Interviewer: A phenylalanine sits on a loop of our target, a beta/gamma crystallin from unclassified Hyphomicrobiales, and a nanobody lies against it.

The target, possibly a single domain, is MNRYCALALLLFVGSWPAQAGSPADQGFRKLTGPQIRMVLVGKTFTDETHFSNRYKADGTIDGFSMGKKILNTWRIVTDELCITNSFGELCYAVWKKGTDVQLVYKYSDITLYGSIK

The starting nanobody is QVQLQESGGGLVQPGGSLRLSCAASGRTFIGYLVGWFRQAPGKGREFVASIGPDGGYTDYTDSVKGRFTISRDNAKNTMYLQMNNLKPEDTATYYCARWPWMYGGYVSEDIAHWGQGTQVTVSS

Predicted structure:
């Protein structure tokens, strides 16, 4: 049952759907650099269960991941969102459909799903 | 489908060494945090070590610091755990895992991809 720390598994059953096709095939639009800033500044990107990250205008991210605070910064490079922390820096294309957002890393199968609130 | 294959476990005397490997196909580890967890009988799965996407960041649980070394070879899509000066309390099933770092250092079964495990037994 519990395989990690004392934290109970309180996960919502309705997880984000598995990636079946490109974000465009799912109706998402790729954002430009200025659009990424407009959409994220002052807002929270979250999957409701594992992370909640508030993007601040000064290039910092205020948030937590279950059980550990991670110091994140962000910047826009061309049309990508680059996020830096103690693990390194990764840059993502940002795709949006309504409040739903996908961060897509072009060098592997990493896609982070969530919504803007 | 992601497949992680651990190898290198076995029976070893106290003070001995083992090297665990975790191999995966394709570009399975690129951009991910990768790490080792262990589970002794009757206990939960516990963090052992992790390594960042470019190999610069490493982290270890206190009981293995100075004895275990994690490394990765992104060209071979393989991660390693060198275990030296093994003790009976290191006896466990060892699992490799990968997870995106947006989830932080915390790992749950629903966000990580896990191997099937390899047994390490430290006994005379």
């Amino acid at each position: 049952m519990n395989r990690y720390c004392a934290l109970a598994l309180l996960l919502f059953v309705g997880s984000w759907p598995a990636q079946a096709g490109s974000p465009a095939d799912q109706g998402f639009r790729k954002l430009t650099g200025p659009q990424i800033r407009m959409v994220l500044v002052g807002k929270t990107f979250t999957d409701e269960t594992h992370f909640s990250n508030r993007y601040k205008a000064d290039g910092t991210i205020d948030g937590f991941s279950m059980g550990k605070k991670i110091l994140n910064t962000w910047r826009i490079v061309t049309d990508e969102l680059c996020i830096t922390n103690s693990f390194g820096e990764l840059c993502y294309a940002v795709w949006k459909k309504g409040t739903d957002v996908q961060l897509v890393y072009k060098y592997s199968d990493i896609t982070l799903y969530g919504s803007i609130k | 489908q992601v497949q992680l294959q651990e190898s290198g476990g076995g029976l070893v005397q106290p003070g001995g060494s083992l090297r665990l490997s975790c191999a995966a196909s394709g570009r399975t580890f690129i951009g991910y945090l990768v790490g080792w967890f262990r589970q002794a009988p009757g206990k939960g799965r516990e963090f052992v070590a992790s390594i960042g996407p470019d190999g610069g960041y490493t982290d270890y649980t206190d009981s293995v610091k100075g004895r275990f070394t994690i490394s990765r070879d992104n060209a071979k899509n393989t991660m390693y755990l060198q275990m030296n000066n093994l003790k009976p309390e290191d006896t466990a099933t060892y699992y490799c895992a990968r997870w995106p770092w947006m989830y932080g250092g915390y790992v749950s079964e629903d966000i990580a991809h896990w191997g099937q495990g390899t047994q390490v037994t430290v006994s005379s």

How should we read the mutants?

Designer: Structures and binding outcomes alike are computer predictions, with nothing measured. Numbering runs sequentially along each chain, without an antibody scheme. Mutated residues are the binder's, and their partners are the target's. Each mutant is compared with the reference, the best design so far.

Interviewer: Take arginine in place of Ile30 and phenylalanine in place of Tyr103. In CDR1, Ile30 touches Tyr107 and Ser108; in CDR3, Tyr103 touches His50, Phe51 and Leu112.

Designer: The pair is predicted to be strongly deleterious. No reliable complex emerges, so contacts cannot say why.

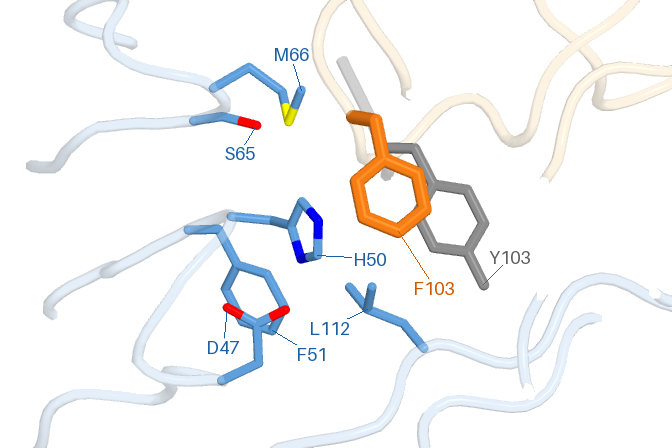
Phenylalanine in place of Tyr103 near His50, Phe51 and Leu112, with the old side chain gray, the new orange and target residues blue. Throughout, dashed lines are the polar contacts of just the one model drawn; some don't hold up in repeat predictions, and the text doesn't count them.

Interviewer: What about lysine in place of Tyr32, asparagine in place of Leu33, and phenylalanine in place of both Tyr103 and Tyr106? Tyr32 hydrogen-bonds to Asp109, Leu33 meets that loop phenylalanine, Phe87, and Tyr106 meets Met66.

Designer: This scores far below the reference, with its placement uncertain. Polar asparagine may suit Phe87 poorly.

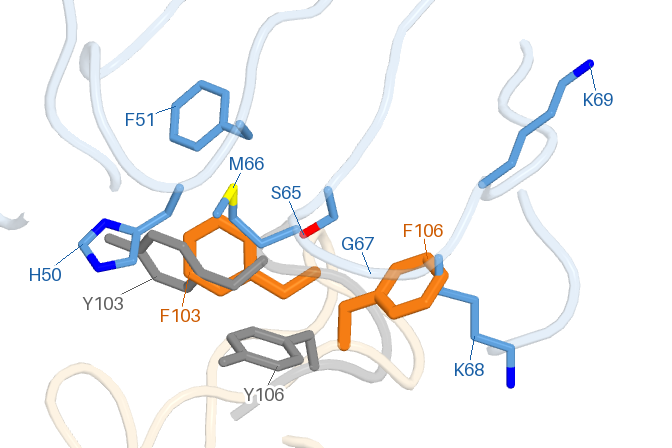
Phenylalanine in place of Tyr103 and Tyr106 near Phe51 and Met66, overlaid on the reference pose.

Interviewer: Alanine in place of Ile30, with arginine in place of Met102, which rests on Phe51 and Leu112?

Designer: A much weaker binder is expected. The pose is unresolved, but burying a charge among hydrophobic residues could be costly.

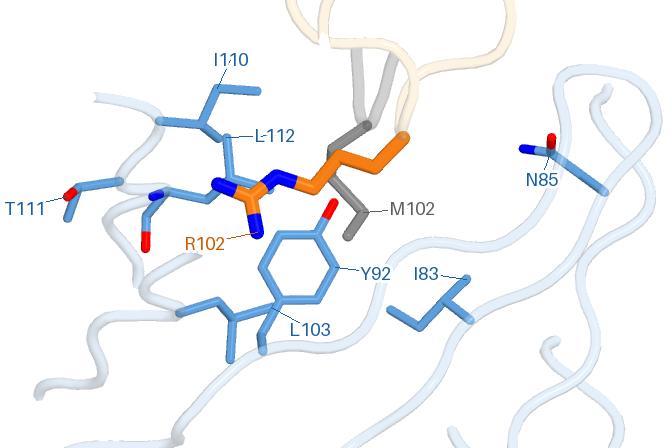
Arginine in place of Met102 near Ile83 and Leu112, overlaid on the reference pose.

Interviewer: Threonine in place of Tyr32, tyrosine in place of Val107, glycine in place of Ser108 and valine in place of Glu109? Of those CDR3 residues, only Ser108 even grazes the target, at His50.

Designer: They are predicted to diminish binding sharply, leaving no dependable pose. Shorter threonine might miss Tyr32's partner, Asp109.

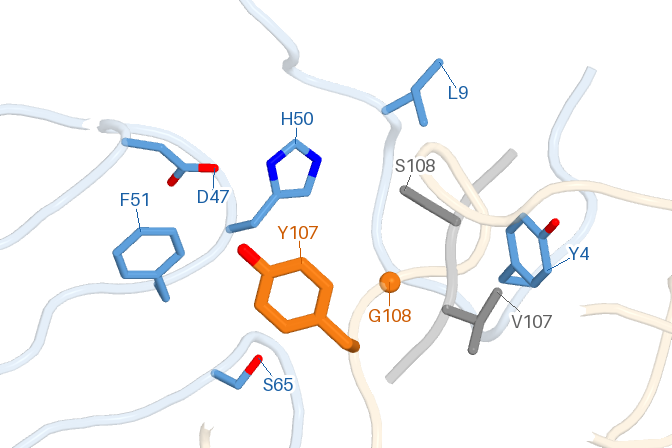
Tyrosine in place of Val107 and glycine in place of Ser108 near His50, overlaid on the reference pose.

Interviewer: Leucine in place of Tyr57, isoleucine in place of Trp101, serine in place of Tyr103 and tryptophan in place of Asp110? CDR2's Tyr57 touches Ser86 and Phe87, Trp101 spans Asn85 and Phe87 through Leu90, and Asp110 hydrogen-bonds to His50.

Designer: The mutant scores far lower and has no settled position. Stripping those aromatic rings probably sacrifices packing.

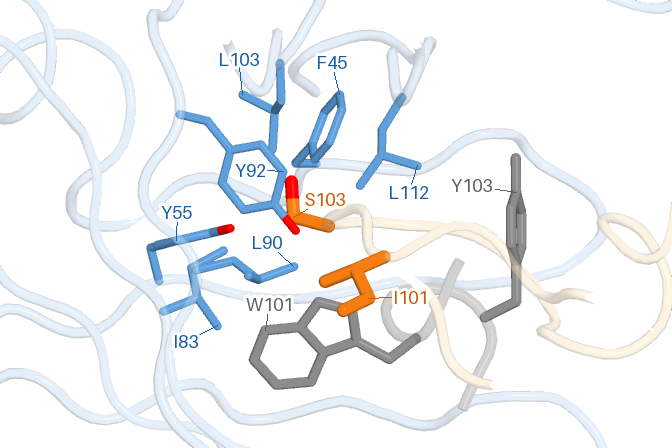
Isoleucine in place of Trp101 and serine in place of Tyr103 near Leu90 and Leu112, overlaid on the reference pose.

Interviewer: Phenylalanine in place of Leu33, beside Phe87, and tyrosine in place of Arg98, which forms a salt bridge with Asp109?

Designer: That is predicted to be highly deleterious. The docking is uncertain, though losing the charge pair is a plausible cause.

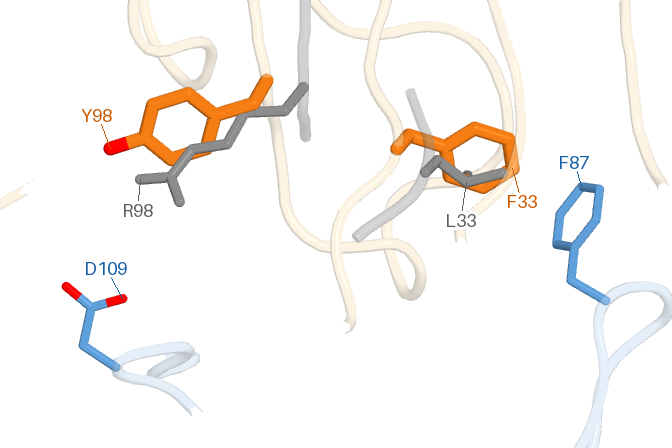
Phenylalanine in place of Leu33 and tyrosine in place of Arg98, with Phe87 and Asp109.

Interviewer: At positions we've met, try histidine in place of Arg98, leucine in place of Trp101, asparagine in place of Tyr103 and phenylalanine in place of Tyr106.

Designer: Expect a far weaker binder, without a trustworthy pose. Mostly uncharged histidine probably cannot maintain the salt bridge, and the packing rings shrink away too.

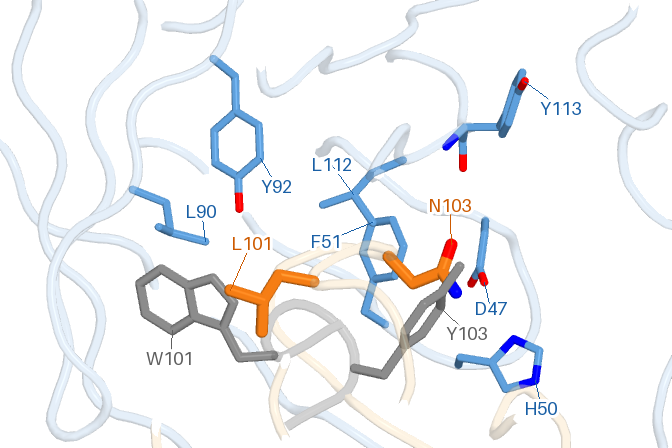
Leucine in place of Trp101 and asparagine in place of Tyr103 near Phe51 and Leu90, overlaid on the reference pose.

Interviewer: Arginine in place of Ile30, and phenylalanine in place of Trp101, Met102 and Tyr103, the stretch covering Leu90, Phe51 and Leu112?

Designer: This is predicted to boost binding greatly and becomes the reference. The pose shifts. Phe101 retains tryptophan's partners and adds a backbone hydrogen bond to Asn85. Phe102 reaches Phe45, Ile83 and Leu103 besides Phe51 and Leu112, while Phe103 trades His50 for Met66. Arg30 keeps a backbone bond to the target's Ser108.

The first mutant also had Arg30 and Phe103, so the difference lies with Phe101 and Phe102, separately or together. Phe102's ring probably fills the hydrophobic patch better than methionine.

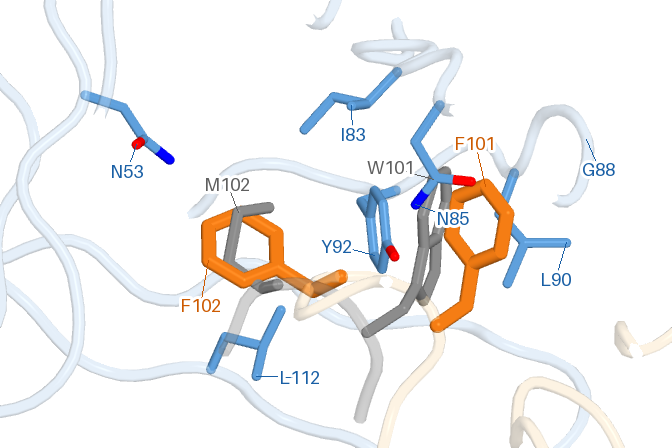
Phenylalanine in place of Trp101 and Met102 near Ile83, Asn85, Leu90 and Leu112.

Interviewer: From there, phenylalanine in place of Tyr32, tryptophan in place of Phe103, alanine in place of Gly104 and valine in place of Ile111? Gly104 brushes Asn85 and Phe87; Ile111 contacts His50 and Met66.

Designer: It scores far below the new reference, with no clear binding mode. The hydroxyl serving Asp109 disappears, and tryptophan may crowd its neighbors.

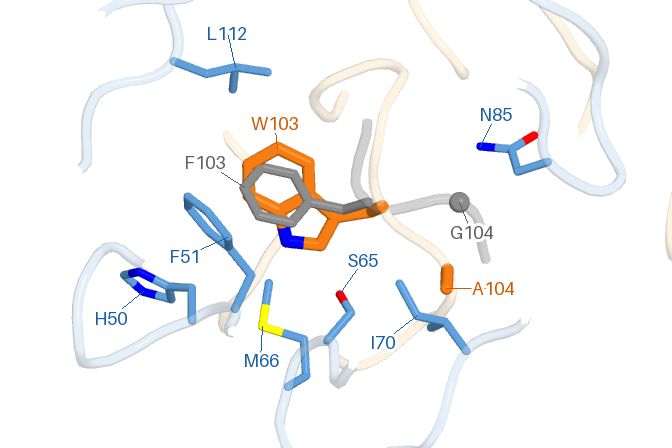
Tryptophan in place of Phe103 and alanine in place of Gly104 near Phe51 and Asn85, overlaid on the reference pose.

Interviewer: Asparagine in place of both Gly31 and Tyr106, glutamate in place of Asp110 and proline in place of Ile111? Gly31 skims Leu90, Tyr105 and Ile110; Tyr106 now contacts Met66 and Lys68.

Designer: These are predicted to diminish binding greatly. In a different pose, Asn106 hydrogen-bonds to Asn53 and Asn72, Glu110 pairs with Lys68, and Pro111 loses steady contact. The new polar bonds apparently cannot replace the hold on His50 and Met66.

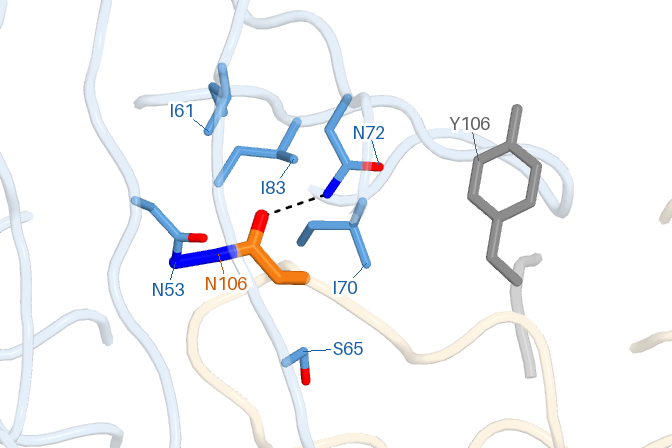
Asparagine in place of Tyr106 near Asn53, Ile70 and Asn72, with the old binder overlaid on the new pose.

Interviewer: Leucine in place of Gly31, arginine in place of Tyr57, threonine in place of Asp59 and serine in place of Phe103? Tyr57 lies along Ser86 through Gly88; Asp59 has no lasting partner.

Designer: The set is predicted to be very deleterious. No pose is convincing, but serine seems too small and polar for Phe51 and Leu112.

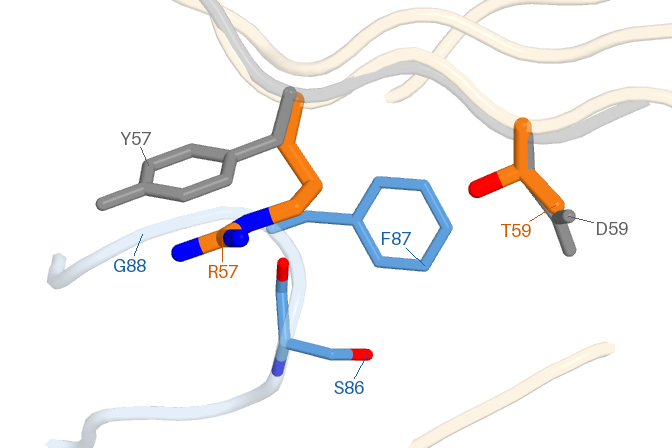
Arginine in place of Tyr57 and threonine in place of Asp59 near Phe87, overlaid on the reference pose.

Interviewer: Glutamate in place of Gly31, glycine in place of Arg98, leucine in place of Phe102 and phenylalanine in place of Tyr106?

Designer: It is expected to be a much weaker binder, of uncertain placement. Removing the salt bridge and the ring in the hydrophobic patch could each contribute.

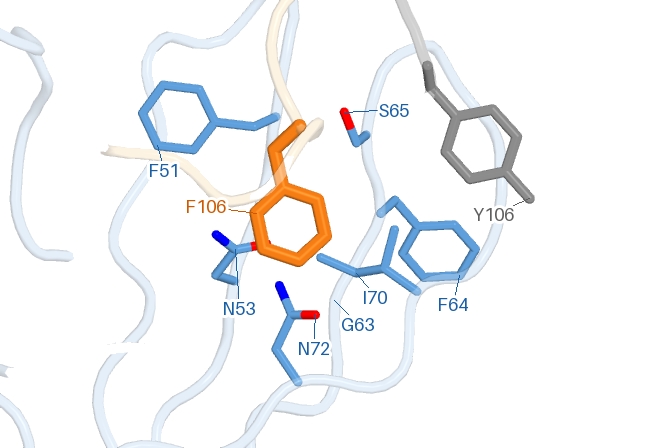
Phenylalanine in place of Tyr106 near Ser65 and Ile70, overlaid on the reference pose.

Interviewer: Alanine in place of Pro100, which lightly touches Ile110 and Leu112, and arginine in place of Phe101, against the Phe87 loop?

Designer: That scores far lower and yields no credible complex. Alanine may loosen CDR3, and arginine may fit poorly against Leu90.

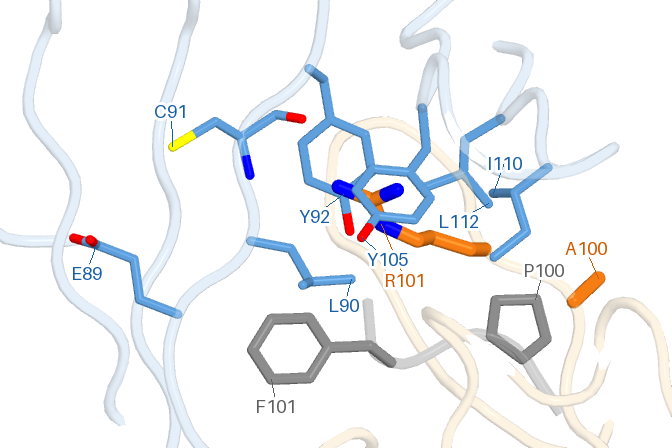
Alanine in place of Pro100 and arginine in place of Phe101 near Leu90 and Leu112, overlaid on the reference pose.

Interviewer: Serine in place of Thr28, proline in place of Ile51, alanine in place of Phe103 and tyrosine in place of Ile111? The first two lack steady contacts; the others share Met66.

Designer: Predicted binding diminishes steeply, and the pose is undetermined. Alanine gives up packing, while proline could distort the binder's strand.

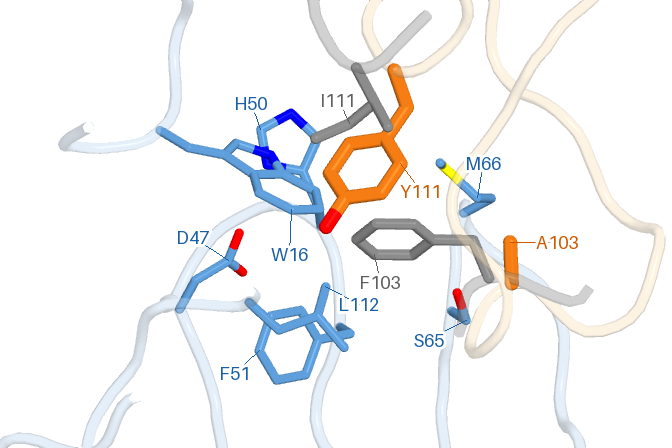
Alanine in place of Phe103 and tyrosine in place of Ile111 near His50, Phe51 and Met66.

Interviewer: Isoleucine in place of Leu33, on Phe87, and arginine in place of Gly56, which has no steady partner?

Designer: The pair is predicted to be beneficial and is carried forward as the reference. Ile33 stays on Phe87, the binder's Ser50 joins it, and Arg56 finds no regular contact. Packing around Phe87 may improve, but neither mutation can be credited alone.

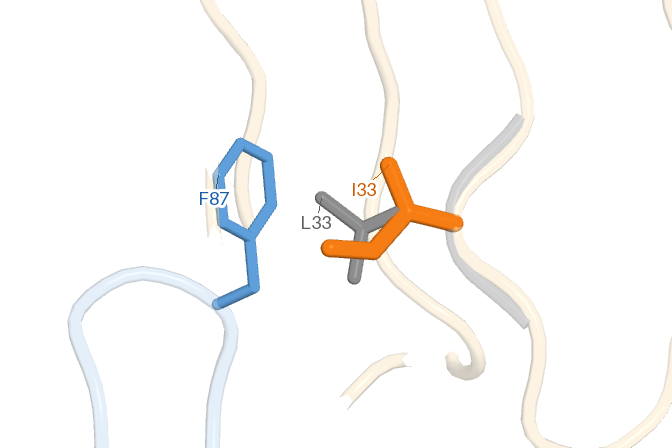
Isoleucine in place of Leu33 beside Phe87.

Interviewer: Histidine in place of Tyr32, which meets Asp109 and Ile110, and valine in place of Phe101, on the Phe87 loop?

Designer: This scores far below the reference. The pose shifts, and His32 keeps Ile110 but loses the Asp109 bond. Val101 retains the backbone bond to Asn85 but packs only against Phe87 and Leu90, and Phe102 leaves Phe45. The smaller side chains probably cover too little.

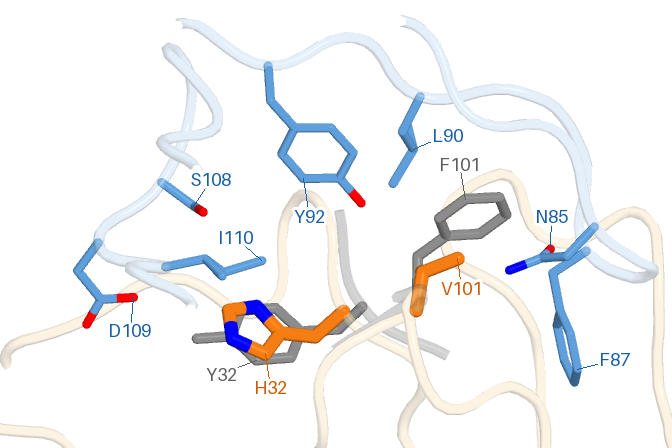
Histidine in place of Tyr32 and valine in place of Phe101 near Phe87, Leu90 and Asp109.

Interviewer: Isoleucine in place of Pro53, asparagine in place of Tyr57, alanine in place of Gly105 and aspartate in place of Ser108? Pro53 and Gly105 graze Phe87, Tyr57 covers Phe87 and Gly88, and Ser108 touches Met66.

Designer: A weaker binder is expected, though the drop is less severe. Ile53 gains a backbone bond with Phe87 and packs against Leu90. Asn57 and Ala105 touch Phe87, the binder's Ser50 leaves it, and Asp108 stays on Met66. The contacts don't clearly explain the loss.

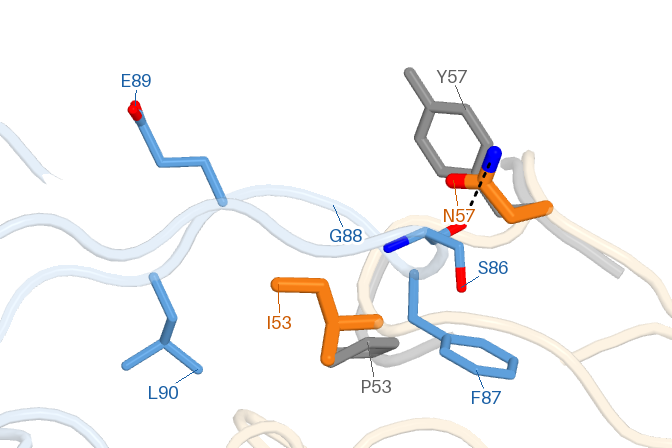
Asparagine in place of Tyr57 and isoleucine in place of Pro53 near Phe87 and Leu90.

Interviewer: Which design is best overall?

Designer: The reference carrying Arg30, Ile33, Arg56, Phe101, Phe102 and Phe103. It scores far above the start, with a confidently predicted interface.

Its sequence is QVQLQESGGGLVQPGGSLRLSCAASGRTFRGYIVGWFRQAPGKGREFVASIGPDGRYTDYTDSVKGRFTISRDNAKNTMYLQMNNLKPEDTATYYCARWPFFFGGYVSEDIAHWGQGTQVTVSS

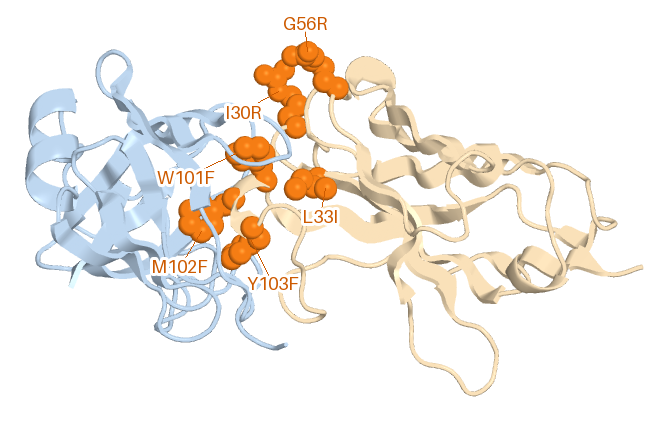
The final complex, target pale blue and binder pale orange, with side chains differing from the start as orange spheres.

Interviewer: What does this target want from a binder?

Designer: The predictions favor phenylalanines at binder positions 101 to 103, covering the Phe87 loop, the patch around Phe51 and Leu112, and Met66. Hydrophobic Ile33 and aromatic Tyr57 flank Phe87, while Tyr106 and Ile111 pack against Met66. Polar anchors complete the interface: Arg98 and Tyr32 for the target's Asp109, and Asp110 for its His50.

The predictions disfavor small or charged side chains at 101 to 103 and the loss of those anchors, although mutations always came in groups, so individual preferences remain inferences.